User: The target is small ribosomal subunit protein bS20 from the PVC group: MPTSNSAKKRLRTSLKRRAMNRAGKSRLKTSEAHLDDAIKSGNRDGVTSALSRCFSDLDKAAKKGTIHPNKADRKKSRLAARVARLVK

The starting binder is an antibody Fv: VH: DVQLQESGPGLVKPSQSLSLTCSVTGYSIDSGSDWNWIRQFPGNKLEWMGYIMIFGITKYNPSLKNRVSITRDTSKNQFFLKLNSVTAEDTARYYCTRMSQSSAYWGQGTLVTVSA VL: DIVMTQSQKFMSTSVGDRVSITCKASQNVGNLFAWYQQKPGQSPKLLIYSASNRNTGVPDRFTGSGSGTDFTLTINNMKSEDLADYFCQQSHGFTVTFGAGTKLELK

In silico complex, binder last:
Amino acid sequence: MPTSNSAKKRLRTSLKRRAMNRAGKSRLKTSEAHLDDAIKSGNRDGVTSALSRCFSDLDKAAKKGTIHPNKADRKKSRLAARVARLVK
Amino acid sequence: DVQLQESGPGLVKPSQSLSLTCSVTGYSIDSGSDWNWIRQFPGNKLEWMGYIMIFGITKYNPSLKNRVSITRDTSKNQFFLKLNSVTAEDTARYYCTRMSQSSAYWGQGTLVTVSA
Amino acid sequence: DIVMTQSQKFMSTSVGDRVSITCKASQNVGNLFAWYQQKPGQSPKLLIYSASNRNTGVPDRFTGSGSGTDFTLTINNMKSEDLADYFCQQSHGFTVTFGAGTKLELK
Repeated sequence: MPTSNSAKKRLRTSLKRRAMNRAGKSRLKTSEAHLDDAIKSGNRDGVTSALSRCFSDLDKAAKKGTIHPNKADRKKSRLAARVARLVK
Repeated sequence: DVQLQESGPGLVKPSQSLSLTCSVTGYSIDSGSDWNWIRQFPGNKLEWMGYIMIFGITKYNPSLKNRVSITRDTSKNQFFLKLNSVTAEDTARYYCTRMSQSSAYWGQGTLVTVSA
Repeated sequence: DIVMTQSQKFMSTSVGDRVSITCKASQNVGNLFAWYQQKPGQSPKLLIYSASNRNTGVPDRFTGSGSGTDFTLTINNMKSEDLADYFCQQSHGFTVTFGAGTKLELK
């Protein structure tokens, strides 16, 4: 009778996946907030570092399945375009 | 250590385009920093022309009226200047630079003369 | 557009003097400000970054001060090798602009 053990494993796996997805989305939100702060400060080194972190976090989120790879690529393109417009 | 070397023609005819190459050693141009072109006129005035930064993001001096473009080839670790529709007022020593808030590396500069 | 004004184009000085070179920004640049030294036949060299931090190898007789809009480079105990052009630079936001320069000359 493995049904009870299988159900407990399924619940643990689902809870772990939800926690990983929330952590991944929170990391993406935090890295974008740091980019916003760097842009407001006018510090190009800060913008460079924060944008690079945003790309890294998006790539990690796509590899973990938190977001689709195409969504990650579209977000990276929008972030780069946003910085390019503000740099303009 | 980081070294930058400018190269390209020293003489350009009016109305043509000026094209320069900056060859970089000791640091990847894809790793960070601002990769600038700066020129110095007779009389020593410095003018920032623009930079290229991470992910190919560029910023140009508005005074150049969209005559300038900066590109890069990360596989060769080079970045490039193109200045269109040159006149005698574009005669200057052209430098490529790596800049951050706490550091600046300059090439030795290359003299470009615009003359018929 | 941020304009960097160095009000003195030339300054006459003597070895041993204390020399102050000023630069005014047309708007607040915080500490995203630098001083460059250029000797004849050479590329500009970073002297002071972030308004007050000496670059590697810069003697401690060079002091940068100020923030926001008003900046000063001070040379204590002026030496003959300090005769050069001095440029201020802002890097606030996404542009770079230089002052017109101050030439330090021997009296």

How does it sit?

Advisor: All structures and binding effects here are computed, not measured, and may be mistaken. H: and L: mark the heavy and light chains, each numbered sequentially; unprefixed residues are the target's.

Target Arg44 forms a salt bridge with H:Asp34, lies against H:Tyr51 and L:Phe94, and hydrogen-bonds to the backbones of L:Ser91 and L:Thr95. Nearby, L:Gly93 bonds to Gly42, and H:Gln101 to Asn43 and Asp45. In CDR-H2, H:Met53, H:Ile54, H:Phe55 and H:Ile57 cover a largely hydrophobic helical surface, while H:Lys59 reaches the target's C-terminal backbone.

User: What does the first step, H:p.Gly32Leu, do?

Advisor: Predicted binding is about unchanged, so the start remains the running best. In CDR-H1, glycine grazes Thr48, whereas leucine rests against it. H:Asp34 also comes near the like-charged Asp45, perhaps offsetting that packing.

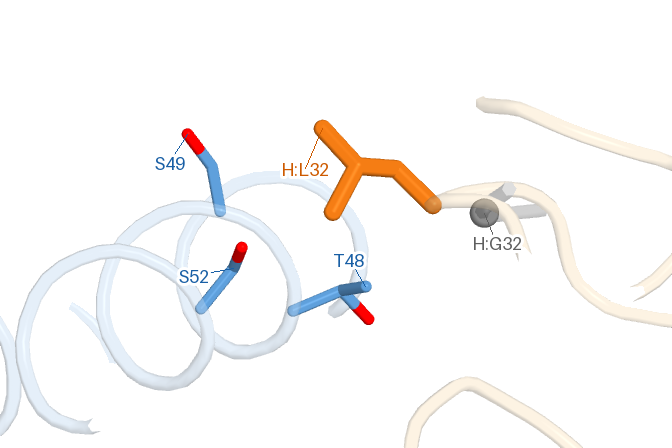
H:p.Gly32Leu beside Thr48, Ser49 and Ser52, with the old side chain gray, the new one orange and target residues blue. Only one of the repeated predictions is pictured each time, with dashes for its possible hydrogen bonds; a bond that most other predictions lack is treated as absent in the text.

User: And L:p.Ser91Asn?

Advisor: It is predicted to improve binding and becomes the running best. In CDR-L3, serine bonds to Arg44 through its backbone, while asparagine uses its side chain, whose amide oxygen plausibly suits arginine's donor groups. H:Tyr51 also gains a bond to Arg44 and H:Ile57 reaches Val87, though H:Met53 leaves Thr48.

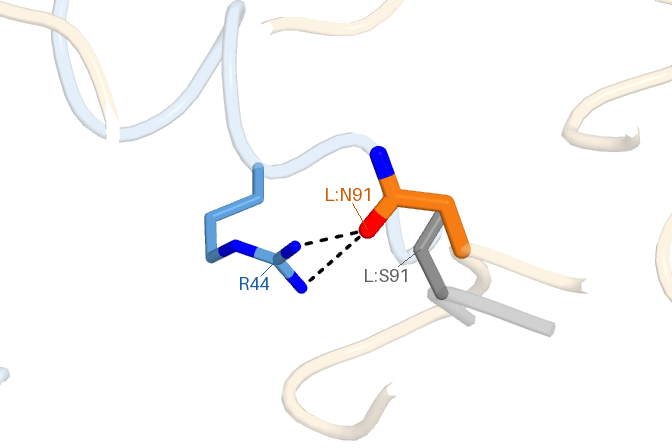
L:p.Ser91Asn with target Arg44.

User: What about L:p.Gly93Leu?

Advisor: The swap is computed to be unfavorable. Glycine's backbone bonds to Gly42 and Arg44; leucine loses both bonds and only brushes Gly42. This loop may need glycine's small size or flexibility.

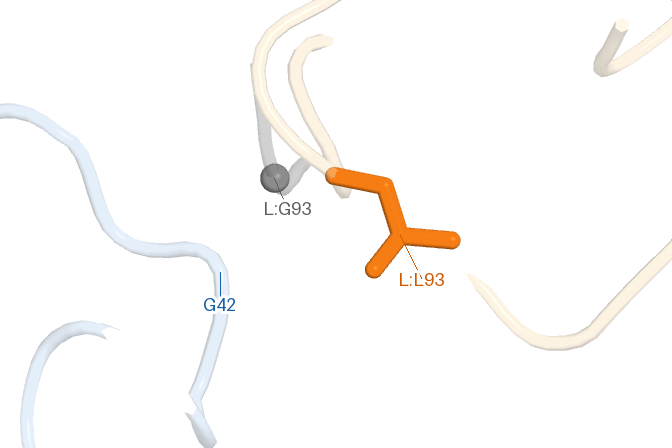
L:p.Gly93Leu with target Gly42.

User: How does H:p.Tyr51Pro/H:p.Ile57Tyr fare?

Advisor: This is expected to be a far weaker binder. Beforehand, H:Tyr51 holds Arg44 and H:Ile57 lies against Val83, Ala84 and Val87. Afterwards, the complex cannot be modelled reliably, so the new contacts are unknown, and this step cannot apportion blame between the swaps.

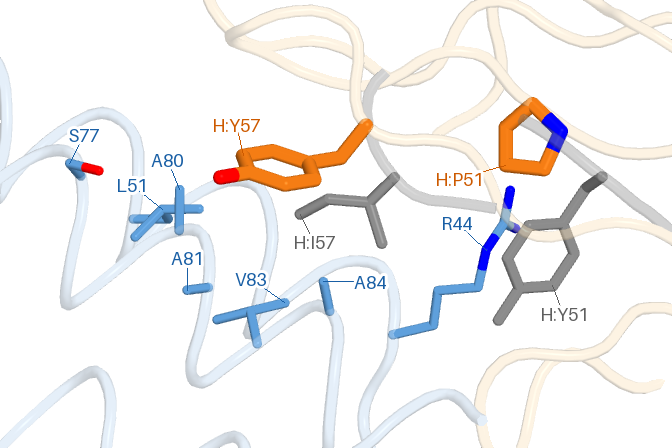
H:p.Tyr51Pro/H:p.Ile57Tyr among target residues including Arg44, Ala80, Val83 and Ala84.

User: What happens with H:p.Phe55Leu?

Advisor: It is computed to be about neutral and is not kept. Leucine preserves the ring's contacts with target Leu51 and Phe55 and adds Ala80, while H:Tyr51 loses its Arg44 bond. This hydrophobic patch apparently does not require an aromatic partner.

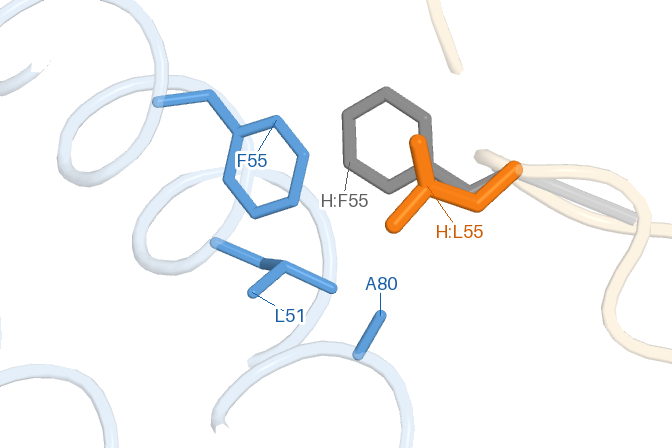
H:p.Phe55Leu with target Leu51, Phe55 and Ala80.

User: And H:p.Phe55Tyr?

Advisor: Predicted binding again hardly moves, so phenylalanine stays. Tyrosine keeps target Leu51 and Phe55 and adds Ser52, while L:Leu32 settles against Asn43. The hydroxyl seems tolerated, without evident benefit.

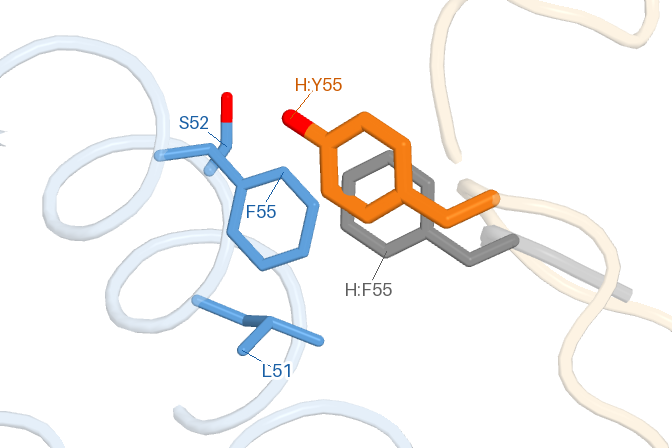
H:p.Phe55Tyr with target Leu51, Ser52 and Phe55.

User: What does L:p.His92Arg do?

Advisor: It is predicted to impair binding. Histidine in CDR-L3 skims Ser41 and Gly42, and arginine only Gly42. Elsewhere, H:Tyr51 loses its Arg44 bond and H:Asp34 nears Asp45, but each also happens in a neutral step, so the cause is unclear.

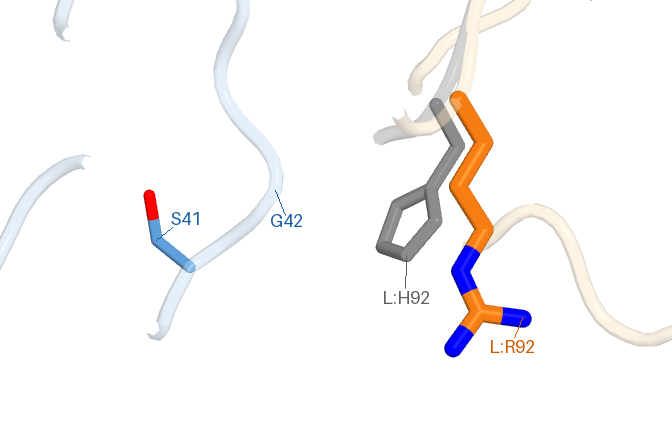
L:p.His92Arg with target Ser41 and Gly42.

User: How about H:p.Ile54Leu?

Advisor: It is computed to be unfavorable. Both side chains lie against Thr48 and Ser52, so the contacts offer no explanation. Isoleucine's branch near the backbone might fit CDR-H2 better.

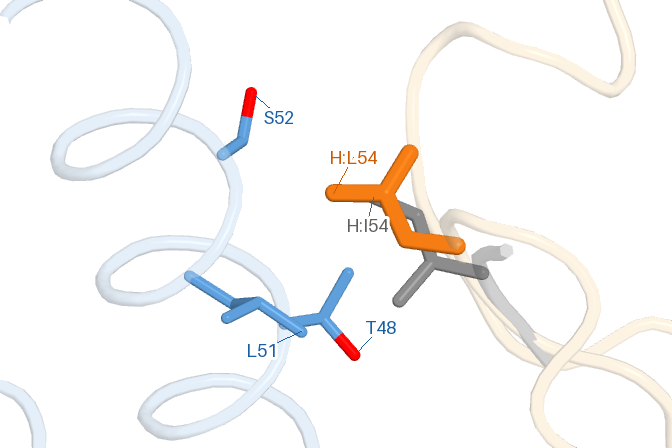
H:p.Ile54Leu with target Thr48, Leu51 and Ser52.

User: And its neighbor, H:p.Met53Phe?

Advisor: This is expected to bind about equally well, and methionine stays. Methionine touches Arg44; the ring also reaches Val47 and Val87. That extra hydrophobic contact may be cancelled as H:Tyr51 loses its Arg44 bond and H:Asp34 approaches Asp45.

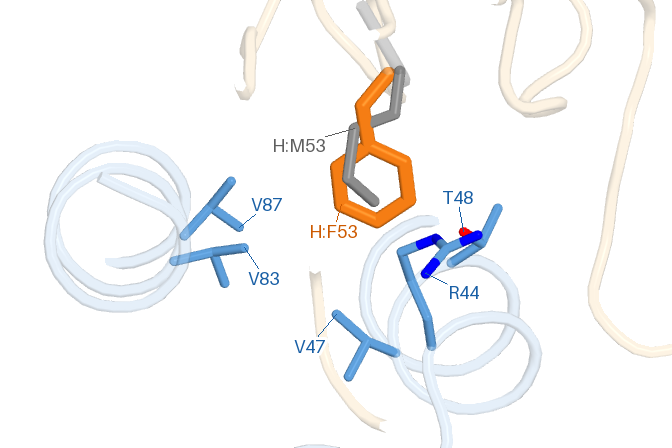
H:p.Met53Phe among target residues including Arg44, Val47 and Val87.

User: What comes of H:p.Asp34Phe?

Advisor: The result is expected to be a weaker binder. Phenylalanine in CDR-H1 still lies against Arg44 but cannot form aspartate's salt bridge, and H:Tyr51's bond goes too. New packing at Thr48 and Lys88 apparently cannot replace the charge pairing.

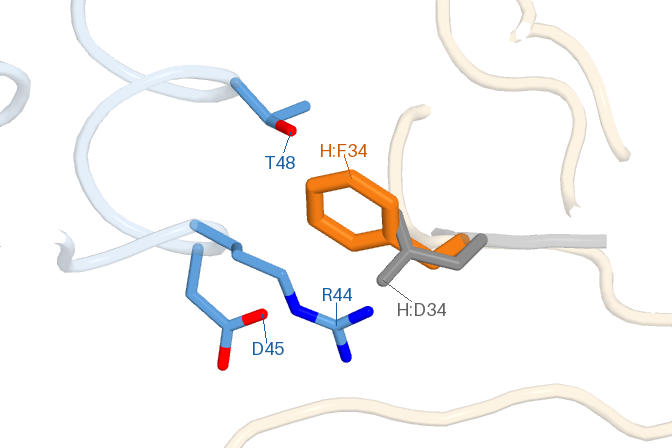
H:p.Asp34Phe with target Arg44, Asp45 and Thr48.

User: And L:p.Asn91Lys?

Advisor: This swap is predicted to impair binding. Asparagine's hydrogen bond to Arg44 gives way to a positive charge beside a positive side chain, making repulsion a likely cause.

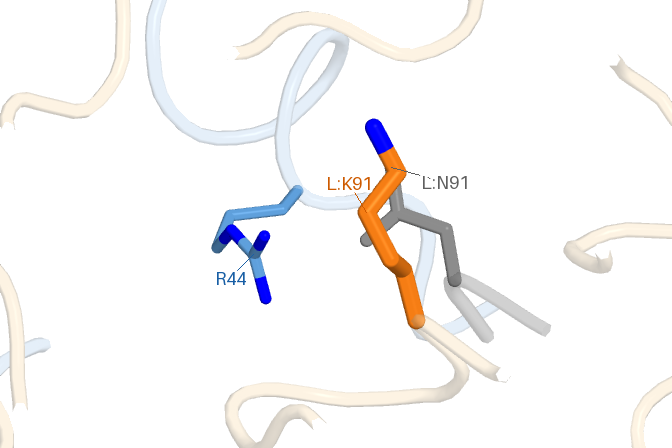
L:p.Asn91Lys with target Arg44.

User: What about H:p.Tyr51Lys?

Advisor: It is computed to be strongly unfavorable. Tyrosine offers Arg44 both packing and a hydrogen bond; with lysine, no dependable arrangement emerges. Losing the ring and adding positive charge could both matter, and the similar result in the proline-containing pair fits a need for the ring.

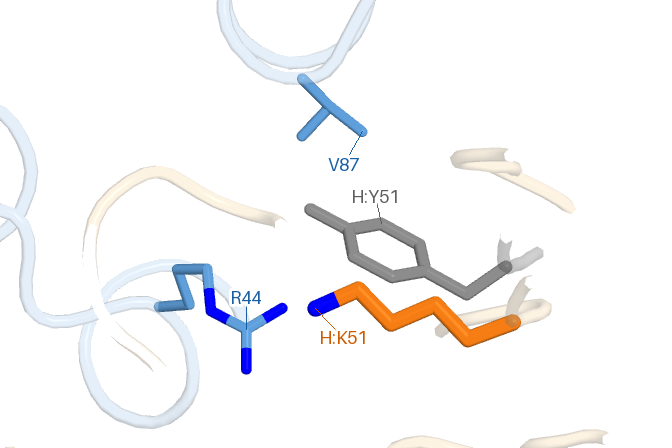
H:p.Tyr51Lys with target Arg44 and Val87.

User: How does L:p.His92Asn/L:p.Phe94Tyr turn out?

Advisor: The pair is predicted to impair binding. L:Asn92 grazes Arg44 instead of Ser41 and Gly42. L:Tyr94 retains Arg44, Leu86 and Val87 but loses Val47. H:Asp34 and H:Tyr51 also stop packing against Arg44, suggesting a loosened pocket, though neither swap can be singled out.

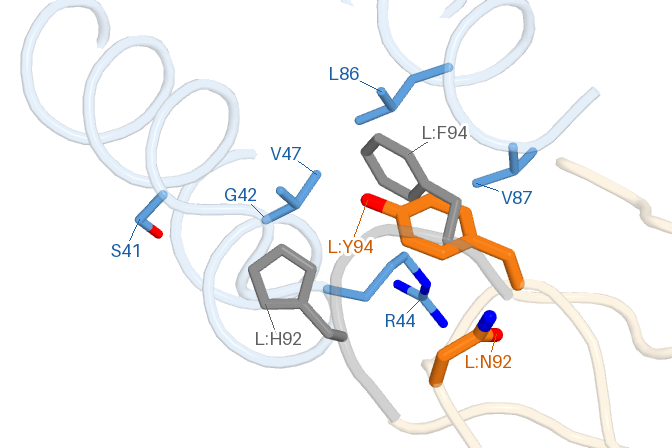
L:p.His92Asn/L:p.Phe94Tyr among target residues including Gly42, Arg44, Val47 and Leu86.

User: What does H:p.Gln101Asn do?

Advisor: It is computed to be favorable and joins L:Asn91 in the running best. Going into this step, the CDR-H3 glutamine makes only a backbone bond to Asp45. Asparagine keeps that, nestles against Asp45 and bonds to Asn43. The shorter side chain seems to place its amide better at this polar edge.

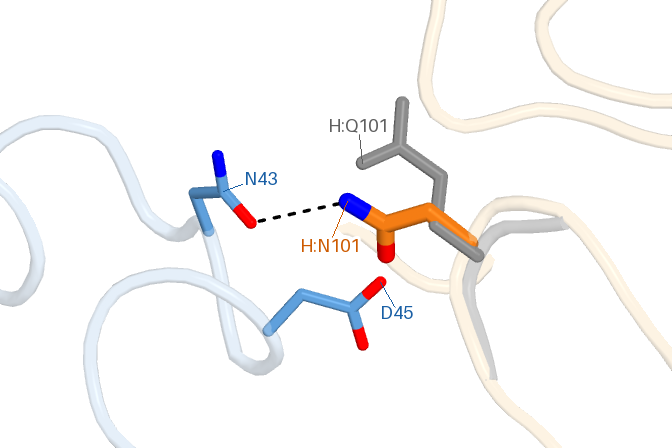
H:p.Gln101Asn with target Asn43 and Asp45.

User: And L:p.Gly93Arg?

Advisor: This is expected to be a weaker binder. The backbone bond to Gly42 survives, but the one to Arg44 disappears, and L:Phe94 leaves Leu86. Leucine here also loses the Arg44 bond, suggesting that glycine lets the backbone adopt the necessary shape.

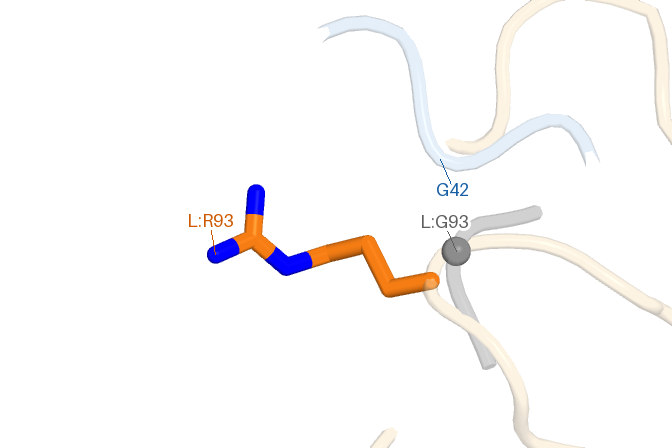
L:p.Gly93Arg with target Gly42.

User: What happens with L:p.Asn91Trp?

Advisor: It is computed to be unfavorable. In the current running best, asparagine only lightly touches Gly42 and Arg44. Tryptophan presses against Arg44, but the binder shifts, and H:Ile57 and H:Lys59 lose Val87. The ring may be too bulky, despite new contacts elsewhere.

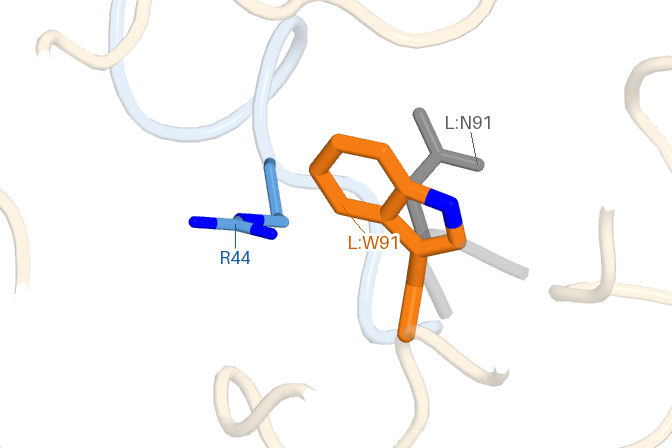
L:p.Asn91Trp with target Arg44.

User: How about H:p.Ile57Met/H:p.Ser100Gly?

Advisor: Binding is predicted to stay about level, so neither is kept. Methionine retains Val83 and Ala84 and trades Val87 for Ala80, plausibly an even hydrophobic exchange. In CDR-H3, glycine, like serine, scarcely meets Asp45.

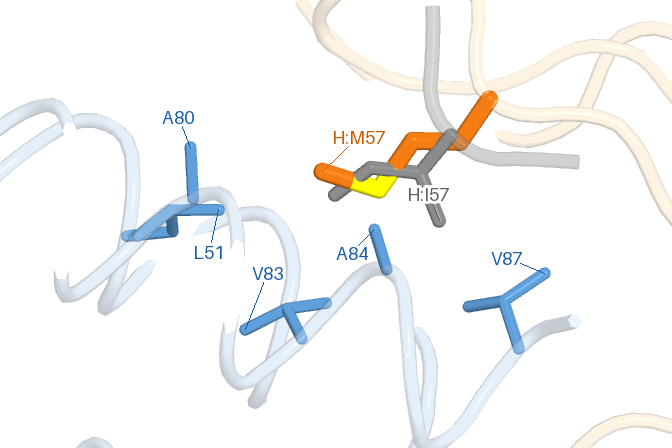
H:p.Ile57Met among target residues including Ala80, Val83, Ala84 and Val87.

User: And H:p.Phe55Tyr/L:p.Leu32Phe?

Advisor: This is expected to be a stronger binder, and both swaps are kept. H:Tyr55 adds Ser52 to its packing. In CDR-L1, leucine merely skims Ser41, Gly42 and Asn43, whereas phenylalanine lies against the latter two. H:Ile57 trades Val87 for Ala80, and H:Lys59 leaves Val87 to bond with the backbones of Val83 and Ala84. Tyrosine alone is neutral on an earlier background, which hints at L:Phe32, but the gain could need both.

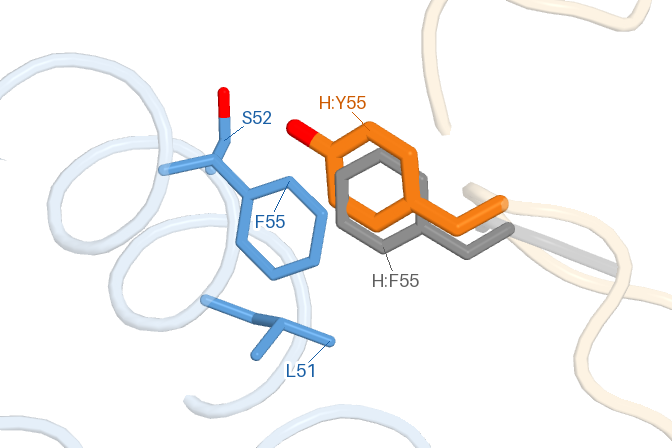
H:p.Phe55Tyr with target Leu51, Ser52 and Phe55.

User: Which design is best overall?

Advisor: It carries H:p.Phe55Tyr/H:p.Gln101Asn/L:p.Leu32Phe/L:p.Ser91Asn and is predicted to bind far better than the start, with moderate confidence in its modelled interface. Its sequence is: VH: DVQLQESGPGLVKPSQSLSLTCSVTGYSIDSGSDWNWIRQFPGNKLEWMGYIMIYGITKYNPSLKNRVSITRDTSKNQFFLKLNSVTAEDTARYYCTRMSNSSAYWGQGTLVTVSA VL: DIVMTQSQKFMSTSVGDRVSITCKASQNVGNFFAWYQQKPGQSPKLLIYSASNRNTGVPDRFTGSGSGTDFTLTINNMKSEDLADYFCQQNHGFTVTFGAGTKLELK

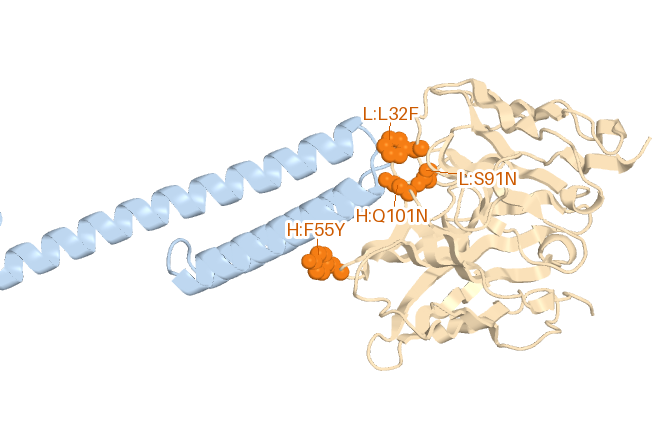
The whole final complex, with the target pale blue, the binder pale orange and side chains that differ from the start as orange spheres.

User: What does this target want from a binder?

Advisor: The predictions favor a fitted pocket around Arg44: a negative charge at H:Asp34, an aromatic ring at H:Tyr51, a compact amide at L:Asn91 and no side chain at L:Gly93. Along Gly42, Asn43 and Asp45, they favor the short amide of H:Asn101 and, when paired with H:Tyr55, the ring of L:Phe32.

Over the helices they favor hydrophobic cover from H:Ile54, H:Tyr55, H:Ile57 and L:Phe94, with H:Lys59 bonding to the target's backbone. Position H:55 accepts leucine, phenylalanine or tyrosine, whereas H:54 prefers isoleucine to leucine. They disfavor removing the salt bridge, replacing L:Gly93, putting tryptophan at L:91 and adding positive charge around Arg44.